Client: The target is an M20/M25/M40 family metallo-hydrolase from Bradyrhizobium. The site is mostly loops and mixes nonpolar side chains with acidic and basic ones. How does a nanobody cover such a surface when burying a charge costs it its water?

Target sequence: MSSNPFDAAAILDGIRRWVEIESPTERPDQVNKLADLVASGYRELPATVERVAGRDGCGDHLAVRSSWGQEAPGILVLSHLDTVHPMGFIERLPFKIDGDVAFGPGIYDMKGGAYLAYHAFRQICADSARPPLGITQLYVSDEEIGSPTSRALIEAEGRKAKYVLVTEPAR

Starting nanobody: QVQLVESGGGLVRTGGSLRLSCAASGSISSDWIWKWYRQAPGLQREWIATILAGFPPDYASSVEGRFTGSRENEETVYLYLNNLEPEDTAVYYCEVYDESTRRRYWGQGTQVTVSS

Modelled complex:
């Protein structure tokens, strides 16, 4: 285990893997391929992954729940997996680090922040002590078109939460 | 700041063809992402095509091979509808997305009606 929870190279490599699976909202098969990778990252962690099947041309949604703290209101972390760019856009804008800036399709909105939410959960799980609040991490697949198939899930989880964190950048 | 106007809709027989256009007014850039959608009464809006400068257009499987998108210049995109069927009857909308500001602009739509 790394002694530095903020190892930039390791974090950037994780972000690269998510960015390199293109996930346009209109391609549920591609969004689900990314959802598979995200879900696999929780396999060895004290968490459960609920997969909500997509509909209406949208991909699946993931609700990841810490094994602790789920009997009381806790922290909800909201992220999305879908992006606005067409398939093949990564050939024009490949993942690349130039000075202090990382580039790639959907890195800013919002695979960077989505990966950081996952990374933070991993770091919390590596700690010997559990935080008092449970953590639920949502990864929805239809945010770029207004969350028509995930809205009910987001609202249900929000009603149960004590705090809601959004990792998407402000406009 | 940006206004989109779709045109070219109308009534056409099964097997017919139409060309839809979407014209922008205002300041736009070549790197903006254009999309076509359609919505039939009582149904969800359906993505049809994505058009981006320097890329082949991307199409929904329901229209691939029959519809062709193109970009004529920075302010205008087309959607060529060929071999139209009654199930293609819908209001067709264009959208443009400016990634730098994360703003979306929608047109008011143009009606396409396909009769048997």

Consultant: We can judge each design against the parent sequence, meaning the best so far. The structures and binding effects are computed, not measured, and may be mistaken. Numbering runs sequentially along each chain, with no antibody scheme.

Client: How does E99->L in CDR3 look for binding?

Consultant: Promising: predicted binding improves. The glutamate hydrogen-bonds to the target's H85, while leucine lies against both H85 and F89. Covering these rings seems to outweigh losing that bond and the links from binder R102 to target D109 and P169. L99 joins the parent sequence.

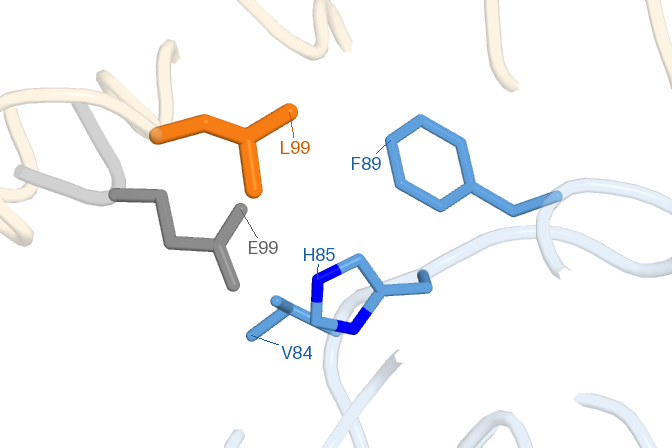
E99->L beside target V84, H85 and F89, with the old side chain gray, the new one orange and target residues blue. Only one of the repeated predictions is pictured each time, with dashes for its possible hydrogen bonds; only those that persist from model to model count as bonds in the text.

Client: How would you classify I33->Y in CDR1: affinity-enhancing, affinity-reducing or neutral?

Consultant: Strongly affinity-reducing, by prediction. Isoleucine rests on target V84. Tyrosine also reaches H85 and P86 and hydrogen-bonds to H85, so the contacts alone don't explain the drop. The ring may be too bulky here.

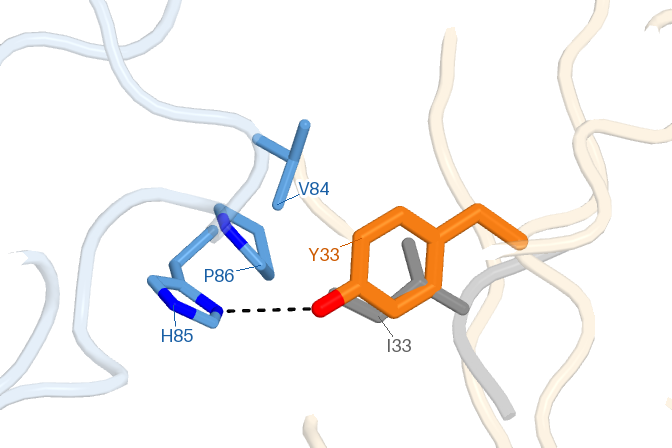
I33->Y with target V84, H85 and P86.

Client: What's F55->L in CDR2 likely to do to binding?

Consultant: Likely enhance it, the predictions say. Leucine keeps phenylalanine's contacts with target G88 and F89 but leaves R92, and binder T50 gains contact with target P86. A smaller hydrophobe may let the loop settle better. L55 is kept.

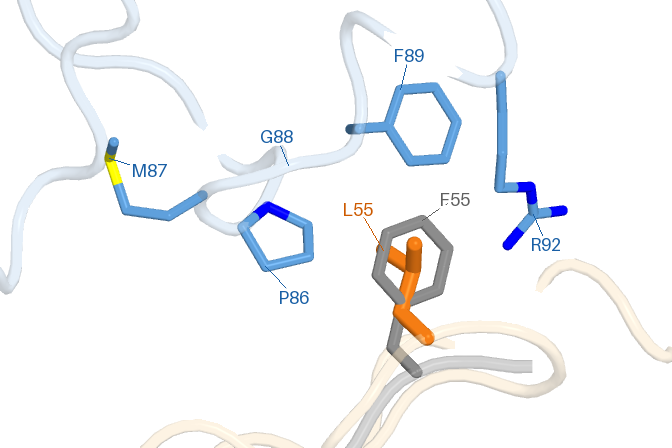
F55->L near target G88, F89 and R92.

Client: Will L52->V, D58->I and L99->I together let the binder engage the target more strongly?

Consultant: No, far less strongly, as modelled. In CDR2, valine retains leucine's contacts with target P86 and F89, and position 58 stays marginal. I99 loses target H85, and binder R104 loses its hydrogen bond to the target's E144 backbone, though other contacts form. No single substitution can be blamed, and the set is dropped.

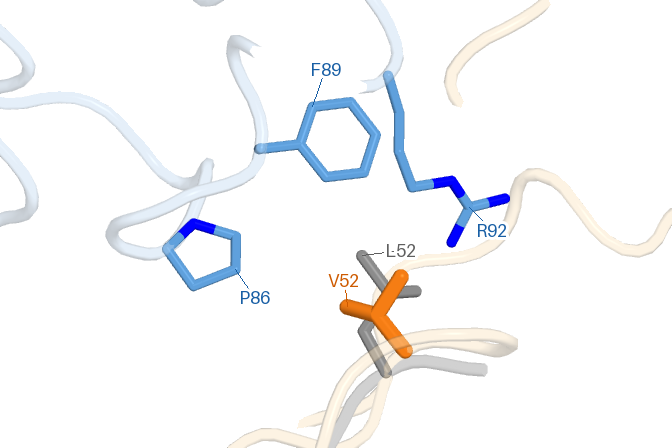
L52->V with target P86, F89 and R92.

Client: Are L52->R, D58->E and R102->Y together expected to increase affinity?

Consultant: No; a large decrease is expected. This design has no reliable placement on the target, so its contacts are unknown. Putting a charge where binder L52 meets target P86 and F89 is a plausible cause, but it isn't isolated.

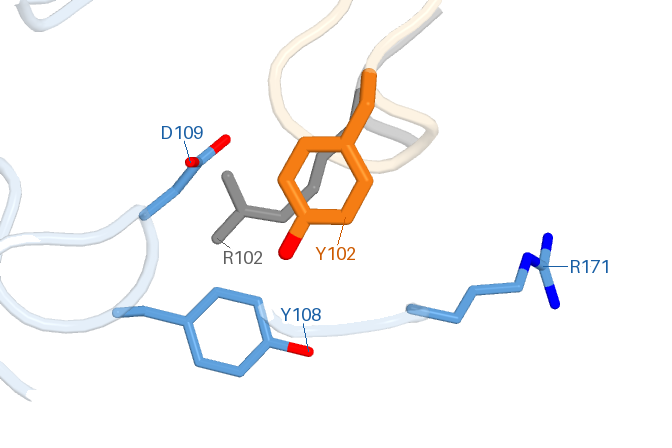
R102->Y laid onto the parent's pose, near target Y108, D109 and R171.

Client: How does I33->W look for binding?

Consultant: Poor; predicted binding deteriorates sharply. Tryptophan spreads from target V84 onto H85, P86 and F89, while binder L52 loses P86 and binder L99 loses H85. Both aromatics fare badly, suggesting that a large ring crowds this position. I33 stays.

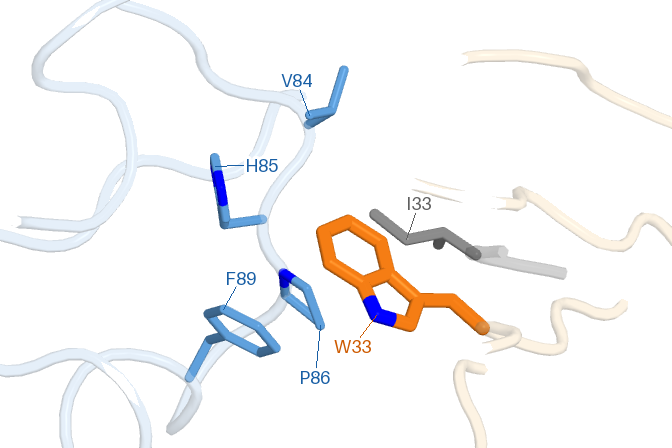
I33->W with target V84, H85, P86 and F89.

Client: How would you classify D58->N?

Consultant: Neutral, by prediction. The aspartate only grazes target R27 and M87. Asparagine leans on M87 and hydrogen-bonds to its backbone, perhaps merely replacing bonds to water. The parent sequence keeps D58.

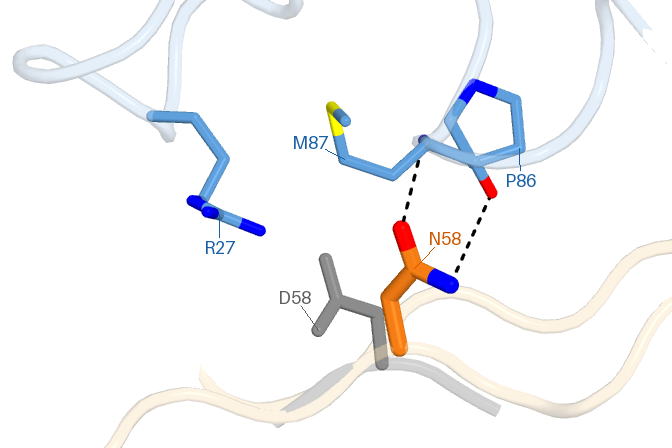
D58->N near target R27, P86 and M87.

Client: What's R104->W in CDR3 likely to do?

Consultant: Likely diminish binding, as modelled. Arginine holds target E144 by a salt bridge and a backbone hydrogen bond. Tryptophan trades both for contact with target V84, apparently a poor exchange, so R104 remains.

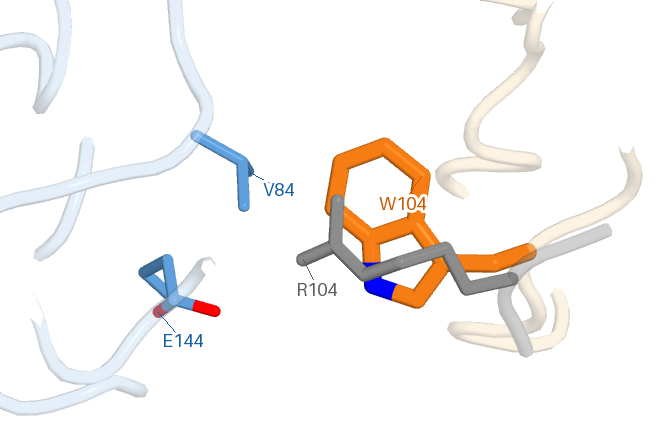
R104->W with target V84 and E144.

Client: Will L52->V alone let the binder engage more strongly?

Consultant: Yes, more strongly in the predictions, and it is carried forward. Valine still touches target P86 and F89, while binder W47 and the Y59 backbone gain contacts with target R27. The shorter side chain may let them approach. This points to D58->I, L99->I or the combination as the trouble in the earlier design containing V52.

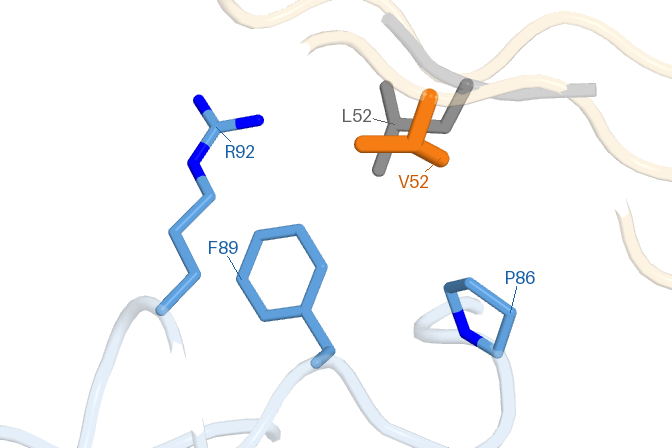
L52->V beside target P86, F89 and R92.

Client: Is L55->D expected to increase affinity?

Consultant: No; a large decrease is expected. Aspartate abandons target G88 and F89 for a salt bridge with R92. Meanwhile binder D31 loses its own bridge to that arginine, and binder L99 loses F89. Nonpolar contact seems to be sacrificed just to swap one ion pair for another.

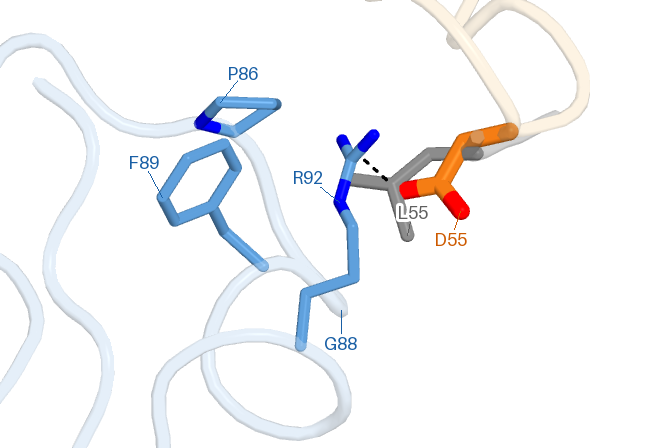
L55->D with target P86, G88, F89 and R92.

Client: How does K35->I in CDR1 look?

Consultant: Very poor; computed binding deteriorates greatly, and no dependable bound arrangement emerges. The lysine forms a salt bridge with target E26, which isoleucine cannot do. That pair may help orient the nanobody.

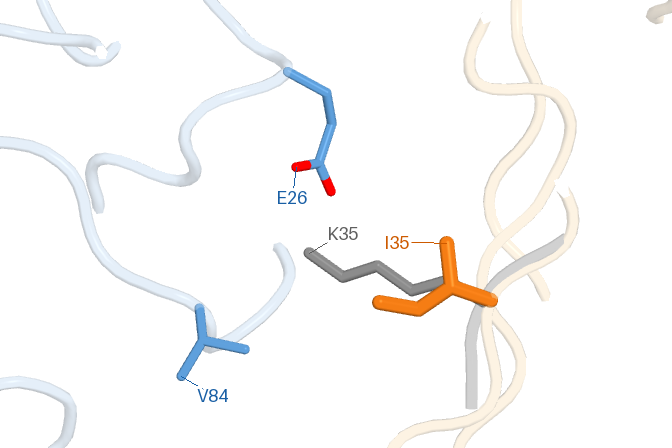
K35->I near target E26 and V84.

Client: Is A53->E in CDR2 enhancing, reducing or neutral?

Consultant: Neutral for predicted affinity. Both residues hydrogen-bond to target R92 through their backbone, and the added carboxylate makes no salt bridge. A53 stays.

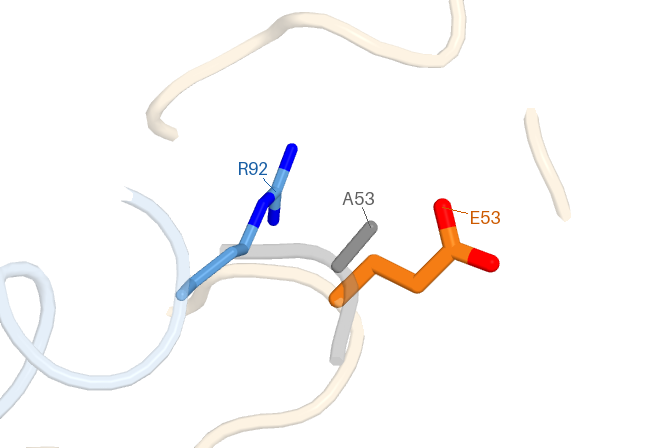
A53->E beside target R92.

Client: What are W32->Y, Y97->F and R102->Y likely to do together?

Consultant: Likely enhance binding, by prediction. Binder position 32 has no steady target contact either way, and 97 stays on target V84 without its hydroxyl. Position 102 shifts from target Y108 and R171 to Y108 and D109. Removing a positive charge near R171 may help, but the credit can't be divided. All three enter the parent sequence.

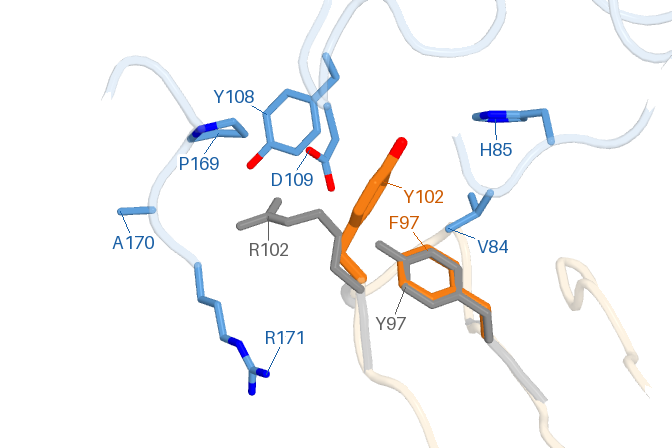
R102->Y and Y97->F with target V84, H85, Y108, D109 and R171.

Client: Will D31->P in CDR1 let the binder engage more strongly?

Consultant: No, less strongly, as computed. Aspartate pairs with target R92, whereas proline makes no lasting contact. The lost salt bridge is the simplest explanation, though proline could also reshape the loop.

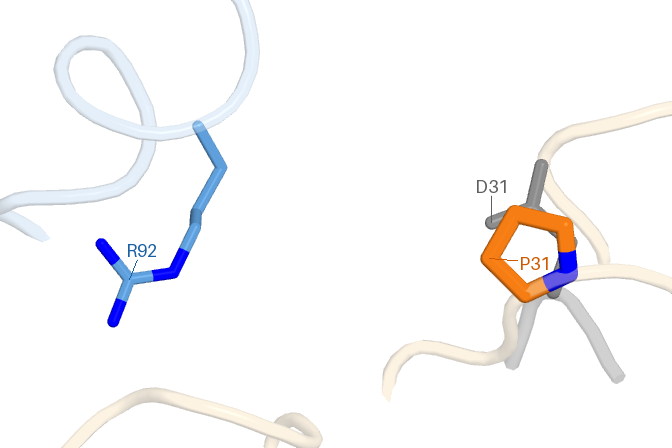
D31->P near target R92.

Client: Is F97->L in CDR3 expected to increase affinity?

Consultant: No; a large decrease is expected. Both side chains touch target V84, so the contacts don't explain it. A ring, whether tyrosine or phenylalanine, may fill the space or support CDR3 as leucine cannot.

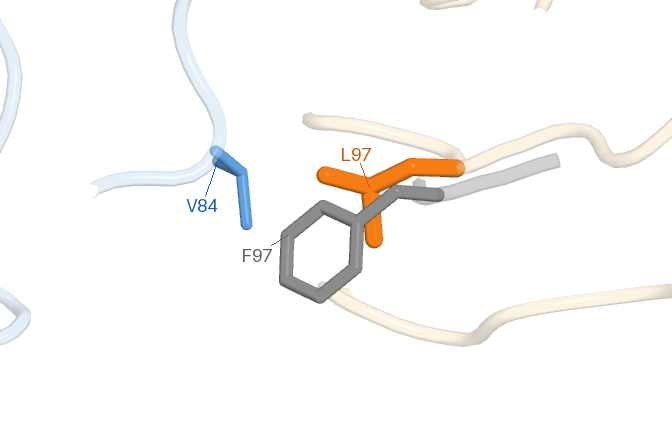
F97->L beside target V84.

Client: How does A53->S look for binding?

Consultant: Unremarkable, with predicted binding about unchanged, so alanine remains. The backbone hydrogen bond to target R92 persists, as it does with glutamate, suggesting that the side chain matters little.

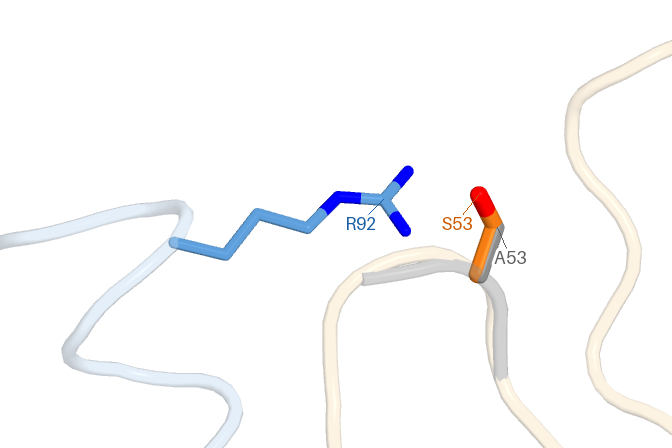
A53->S with target R92.

Client: Which design comes out best overall?

Consultant: The one carrying W32->Y, L52->V, F55->L, Y97->F, E99->L and R102->Y. It is predicted to bind far better than the start, with a confidently modelled interface.

Final sequence: QVQLVESGGGLVRTGGSLRLSCAASGSISSDYIWKWYRQAPGLQREWIATIVAGLPPDYASSVEGRFTGSRENEETVYLYLNNLEPEDTAVYYCEVFDLSTYRRYWGQGTQVTVSS

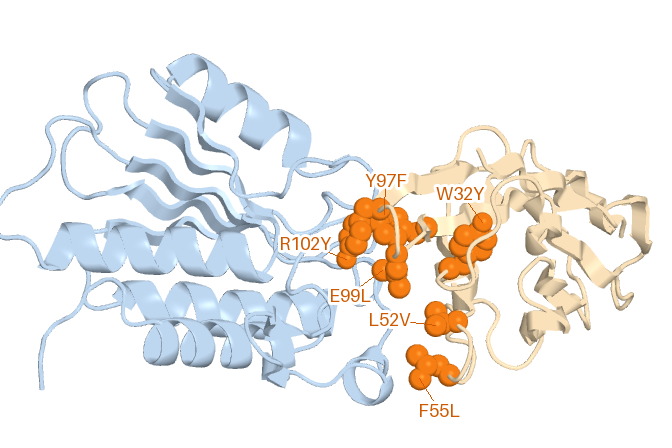
The whole final complex, target pale blue and binder pale orange, with side chains that differ from the start as orange spheres.

Client: So what does this target want from a binder?

Consultant: The predictions favor modest aliphatic side chains over the target's stretch from V84 to F89, supplied by binder I33, V52, L55 and L99, plus an aromatic ring at 97. Around that patch they favor keeping the salt bridges from binder K35, D31 and R104 to target E26, R92 and E144, respectively. Binder Y102 lies against target Y108 and D109, though it is favored only as part of a group. Binder position 53 tolerates glutamate or serine, and 58 tolerates asparagine.

On the binder, they argue against aromatics at 33, an acid at 55, leucine at 97 and removing those paired charges. An added hydrogen bond or salt bridge is no guarantee of better predicted binding, especially when it displaces existing contacts.